# Reading the interface between a minibinder and MJ0123

The starting design is an 88-residue helical minibinder that rests its first and fourth helices against the C-terminal helix of MJ0123, an uncharacterized protein from Methanocaldococcus jannaschii.

Target sequence: MKINENKKDIKDIVNEILISLNINESINIEIKPMKQKIASFSFKTKTLRLNKYVVENFDEELLHYIILHELIHFKIKSINHGIKFENELRNYFSKNECDEIELKIIQKLI

Starting design: NDDGEIIILSKEEFKEFLKELREELKKALDYFIKNKKKSREILIKVLRKAARVPPMRKSARELLSSPEQLSMKVMMLVVMIEAAMAAQ

Here is the predicted structure of the unmutated complex.
């Protein structure tokens, strides 16, 4: 694996996840300093906002998880984390994998 | 006032308050995998504490009522604390 070459552009990661989720709608991507969040999605403006520090400092594994989480909300048209959200997320990660990735994210933010 | 009385802190007191919140939040992380219920209980206490201090009140109350998963609330709170500490 070529670990020191060609880190994917964030737009490419977003596009791959959109395709994987079968989302045919276009979305806006904003990368900004954020004081309260690592990411957010606005249904009204169809905007995925990503924390600039996170985009610049996190590896692809963590970025993939963060973007996937937000875009699942868009796919199911709901902010709820019920069965629909869980079913989508389980196509990609087991519960244990989610716990481990989430802990890695939190530890990297502290 | 649904979170108790608002606490006014000096700049130095707020910096120490942020350090205390961070340490309490780290206790929630100790339980993050092994005891989600206890981790949630600690997080809620941390958020209620933050809601009493004006610079954090609005955001902490939004997190308490948010439909987001607990893990995402922890992430948001960490970002808030670290950003506030960096601004000090």
């Amino acid at each position: 694996m070529k670990i020191n070459e060609n880190k994917k552009d964030i737009k490419d990661i977003v596009n791959e996840i959109l395709i994987s989720l079968n989302i045919n709608e276009s979305i806006n991507i904003e990368i900004k300093p954020m004081k309260q969040k690592i990411a957010s999605f606005s249904f009204k403006t169809k905007t995925l906002r990503l924390n600039k520090y996170v985009v610049e400092n996190f590896d692809e594994e963590l970025l993939h998880y963060i973007i996937l989480h937000e875009l699942i909300h868009f796919k199911i048209k709901s902010i709820n984390h019920g069965i629909k959200f869980e079913n989508e997320l389980r196509n990609y990660f087991s519960k244990n994998e989610c716990d481990e990735i989430e802990l890695k994210i939190i530890q990297k933010l502290i | 006032n649904d979170d108790g009385e608002i606490i006014i802190l000096s700049k130095e007191e707020f910096k120490e308050f942020l350090k205390e919140l961070r340490e309490e939040l780290k206790k929630a992380l100790d339980y993050f995998i092994k005891n989600k219920k206890k981790s949630r209980e600690i997080l809620i206490k941390v958020l209620r504490k933050a809601a009493r201090v004006p610079p954090m009140r609005k955001s902490a109350r939004e997190l308490l009522s948010s439909p987001e998963q607990l893990s995402m609330k922890v992430m948001m709170l960490v970002v808030m604390i670290e950003a506030a500490m960096a601004a000090q």

Binder residues L29, F32, V74, M75 and V78 cover a hydrophobic strip formed by target L103, I106, L109 and I110. Helix 4 also reaches the target loop containing K35 and Q36.

All structures and outcomes here come from computation, not experiment. Each mutant is built from and compared with the parent, the best design so far. Substitutions are always in the binder.

## Helix 4 and the target loop

Problem: Is A83->E predicted to bind at least as well as the parent?

Solution: No, it falls short. Glutamate lies against target K35 as alanine did, but forms no salt bridge. Binder V79 loses that lysine, and new contacts elsewhere apparently do not compensate.

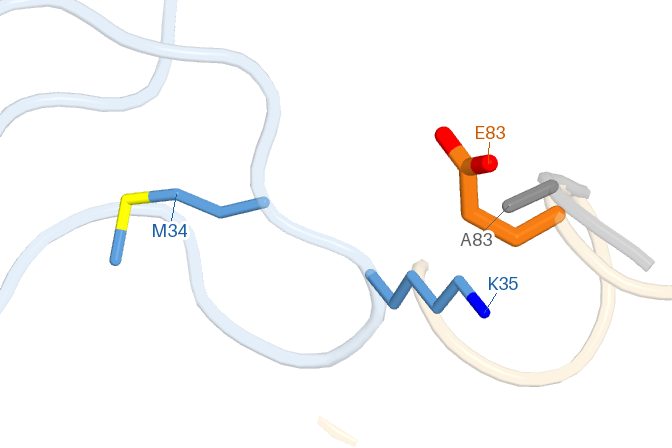
A83->E beside target M34 and K35, with the old side chain gray, the new one orange and target residues blue. Each close-up shows one of several predicted models, with close polar atoms joined by dashes; the description keeps to bonds found in a majority of the models.

Problem: Is M76->S + M80->T expected to strengthen, weaken or preserve binding?

Solution: Weaken it greatly, by this estimate. The methionines lie against target K37 and Q36, respectively. Short polar replacements may sacrifice that packing, but the mutant cannot be placed reliably, so its contacts are unknown.

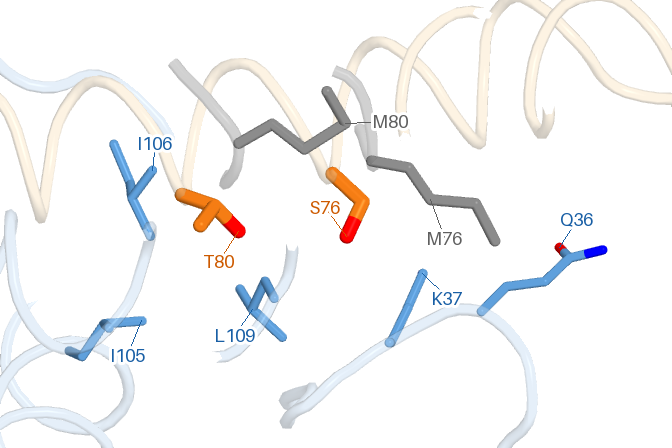
M76->S + M80->T, with the old binder laid onto the new pose, near target Q36, K37 and L109.

Problem: Does V78->A + M80->L bind less well than the parent in the model?

Solution: No, it is predicted to bind better and becomes the parent. A78 keeps target L109 but gives up I110, while L80 trades packing on target Q36 for a light touch on K35. Binder L29 gains target L103 and binder E82 gains target I110, suggesting that the helices settle differently.

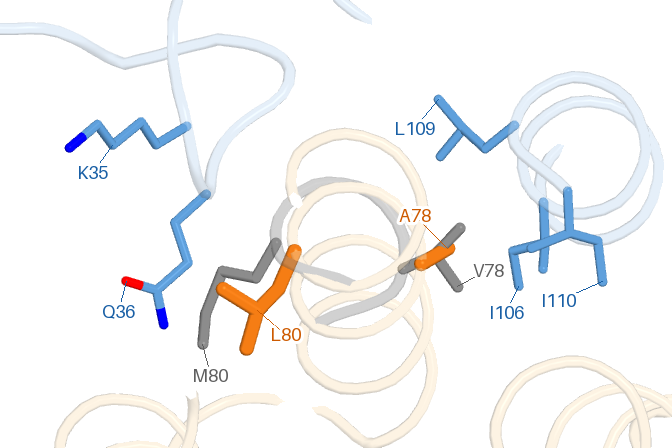
V78->A + M80->L near target K35, Q36, L109 and I110.

## Along the target's C-terminal helix

Problem: In what direction, if any, does L29->A + L63->I move predicted binding?

Solution: Sharply upward, and both are kept. In helix 1, A29 only grazes target L103, I106 and I110, where leucine packed. In helix 3, I63 now brushes target Q36. Binder L25 gains target I110, and binder L80 forms a backbone hydrogen bond with target K35. Less bulk may improve the fit, though neither substitution is tested alone.

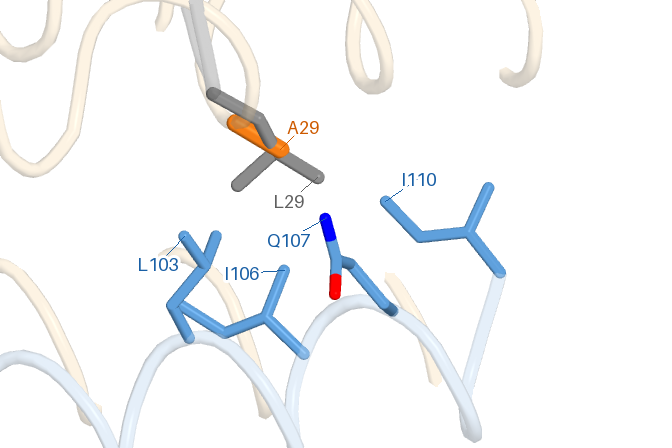
L29->A facing target L103, I106, Q107 and I110.

Problem: Is computed binding enhanced by K26->Y?

Solution: No, it is greatly diminished. This helix 1 tyrosine retains lysine's packing against target I110 and adds a hydrogen bond to its backbone. The contacts do not explain the drop.

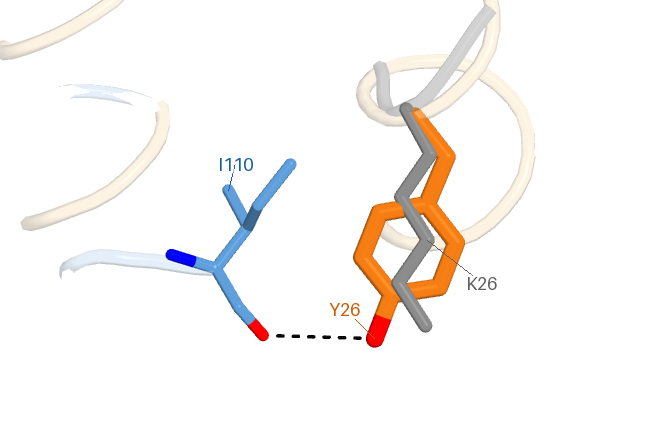
K26->Y beside target I110.

Problem: Does F32->Y + E68->K at least match the parent's predicted binding?

Solution: No, it falls below it. Y32, in helix 1, keeps target D99, E102, L103 and I106 and adds a hydrogen bond to E102. Loop residue K68 loses a faint contact with target H81. Burying a hydroxyl may cost more than the bond repays, but the charge reversal could also be responsible.

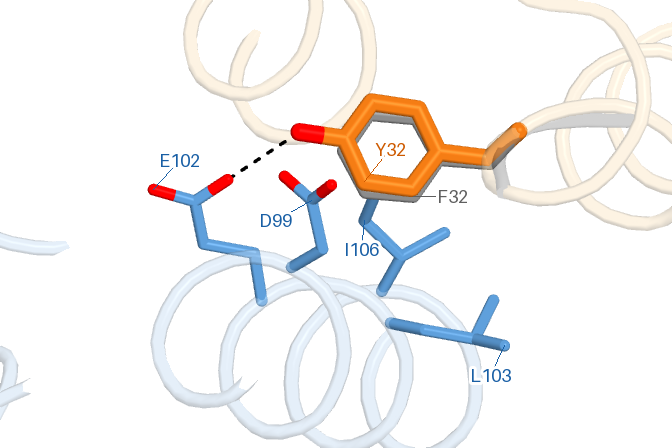
F32->Y among target D99, E102, L103 and I106.

Problem: What is the best estimate of how I33->H + M72->S affects binding?

Solution: It is expected to weaken. Loop residue H33 retains isoleucine's contacts with target D99, E100 and L103 and hydrogen-bonds to the D99 backbone. In helix 4, S72 loses a light touch on target H69. Binder F32 also leaves target E102, so lost packing may outweigh the new bond.

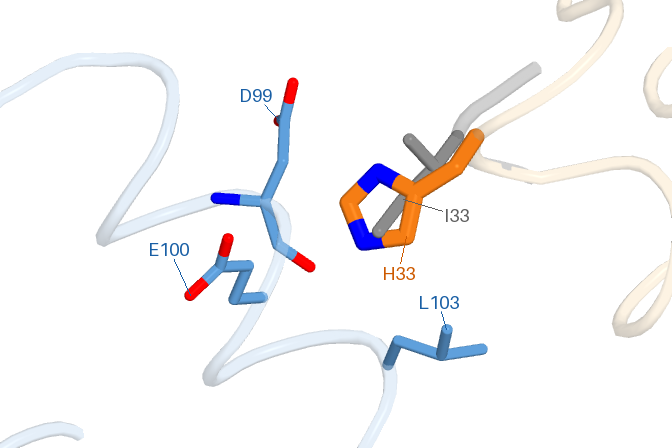
I33->H near target D99, E100 and L103.

Problem: Is I33->K + M76->S predicted to bind less well than the parent?

Solution: Yes, less well. K33 gains a salt bridge with target E100 but leaves D99. S76 swaps packing on target Q36 for a hydrogen bond to its backbone, and binder L25 loses target I110. Polar contacts again seem a poor exchange for hydrophobic ones.

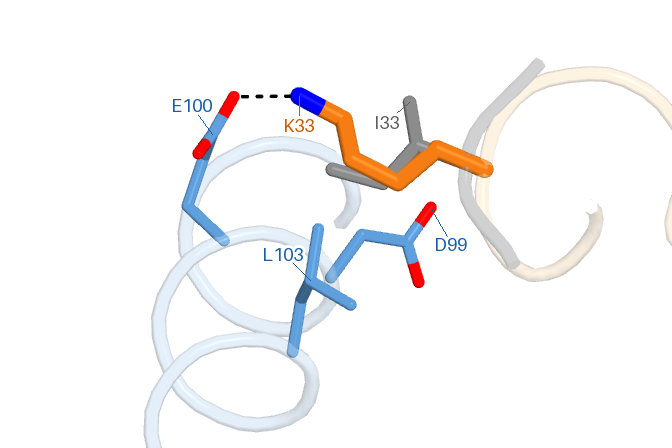
I33->K near target D99, E100 and L103.

## The rim and its neighbours in the core

Problem: Which way, if any, does E68->N shift modelled binding?

Solution: It stays about level, and the parent is retained. Asparagine skims target H81 just as glutamate does, suggesting that this peripheral negative charge contributes little.

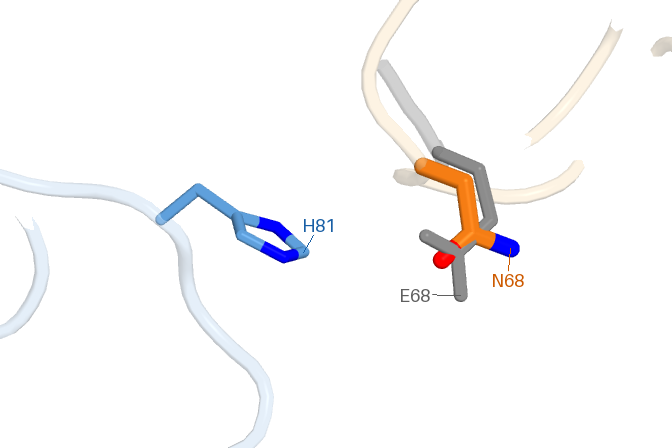
E68->N beside target H81.

Problem: Does K36->W + V74->I enhance predicted binding?

Solution: No, it is essentially unaltered, so neither is kept. In helix 2, W36 forfeits the salt bridge to target D99. In helix 4, I74 meets target I106 as valine did, while binder F32 loses that contact. Either the losses are minor or the substitutions offset each other.

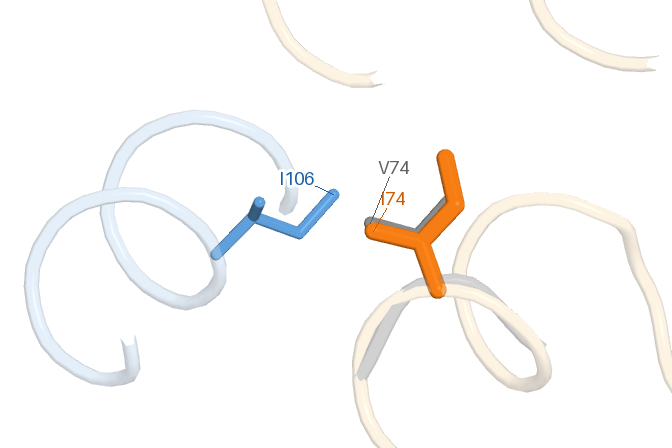
V74->I beside target I106.

Problem: Does Q69->P + A83->E clear the bar set by the parent?

Solution: Yes, its predicted binding is slightly better, and both carry forward. Loop residue P69 keeps target H81. E83 rests more fully on target K35 than alanine did, although binder L80 loses its backbone bond there. Proline may stiffen the approach to helix 4. A83->E fared worse alone, but in a different parent, so the credit remains uncertain.

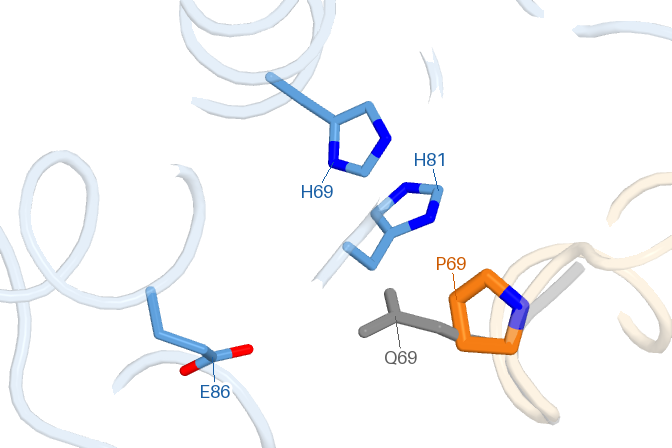
Q69->P near target H69, H81 and E86.

Problem: Should F32->Y + K36->N strengthen, weaken or preserve binding?

Solution: It weakens it greatly, by this prediction. Y32 holds target L103 and I106 but loses D99 and E102, and N36 gives up the salt bridge to target D99. Binder I33 and S71 also lose packing on this acidic patch, suggesting a wider loosening.

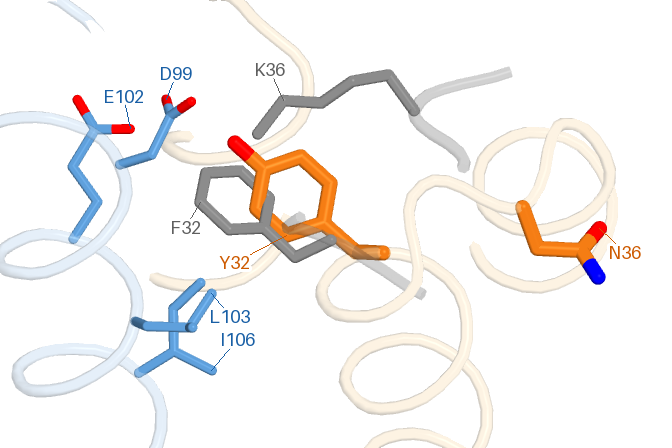
F32->Y + K36->N near target D99, E102, L103 and I106.

Problem: Is the computed binding of R22->I + F32->I poorer than the parent's?

Solution: Yes, it is poorer. In helix 1, I22 gains a contact with target I110, but I32 only grazes target L103 and I106, and binder K36 loses its salt bridge. Isoleucine probably cannot span the surface that the phenyl ring covers.

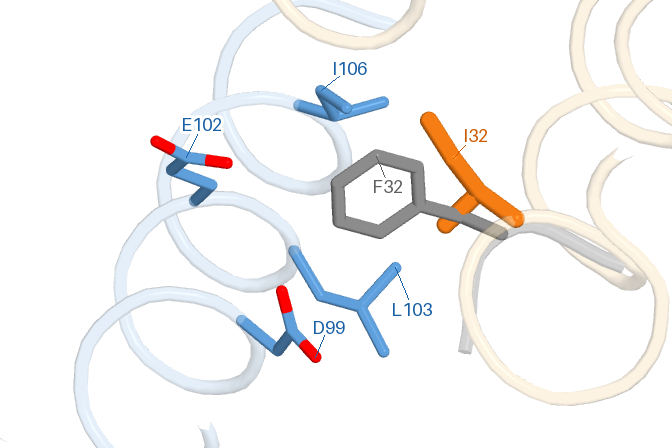
F32->I facing target D99, E102, L103 and I106.

Problem: In what direction, if any, does E82->R move expected binding?

Solution: Upward, and it is kept. Glutamate in helix 4 only brushes target L109 and I110. Arginine lies against target Y53 and hydrogen-bonds both to it and to the backbone of target L109, while binder R22 gains target I110. A long, positive hydrogen-bond donor plausibly suits the exposed carbonyls at the end of the target helix.

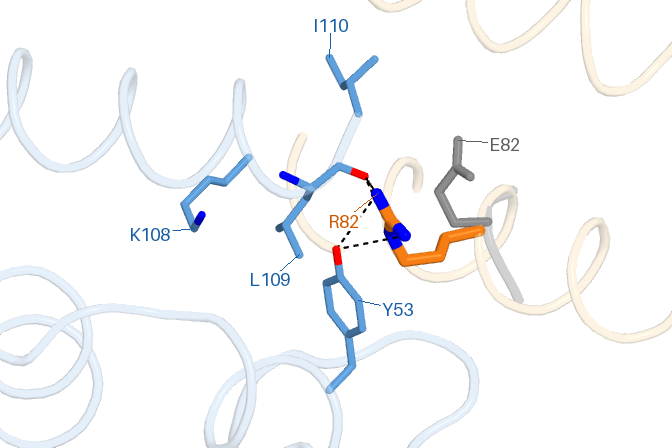
E82->R near target Y53, K108, L109 and I110.

## The whole interface

The best design carries L29->A + L63->I + Q69->P + V78->A + M80->L + E82->R + A83->E and is predicted to bind far better than the start.

Final design: NDDGEIIILSKEEFKEFLKELREELKKAADYFIKNKKKSREILIKVLRKAARVPPMRKSAREILSSPEPLSMKVMMLAVLIREAMAAQ

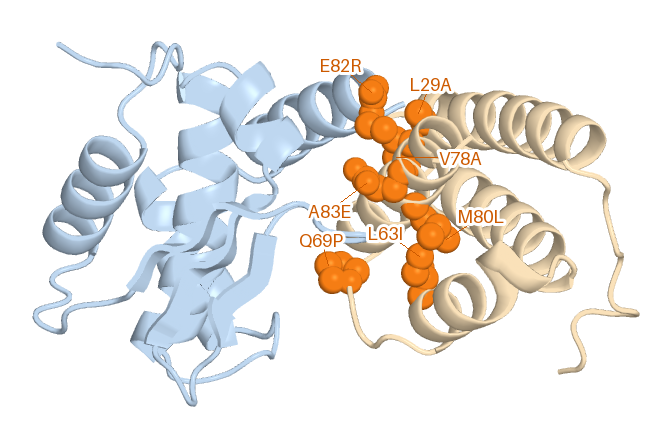
The final complex, with the target pale blue, the binder pale orange and side chains that differ from the start as orange spheres.

The predictions favor a hydrophobic face against the target's C-terminal helix, built from binder L25, F32, I33, V74 and M75. Small residues fit at binder positions 29 and 78, though each alanine arrived with a second substitution. Binder M76, V79 and L80 cover the target's K35 to K37 loop. At the edges, the favored design has binder R82 reaching target Y53 and L109, and binder K36 pairing with target D99, although that bridge appears dispensable in one mutant.

The predictions disfavor tyrosine at binder position 26. On the evidence of paired substitutions, they also discourage replacing binder F32, making position 33 polar, or putting short polar side chains at 72, 76 and 80. An added hydrogen bond or salt bridge is no assurance of better predicted binding, especially when packing is lost around it.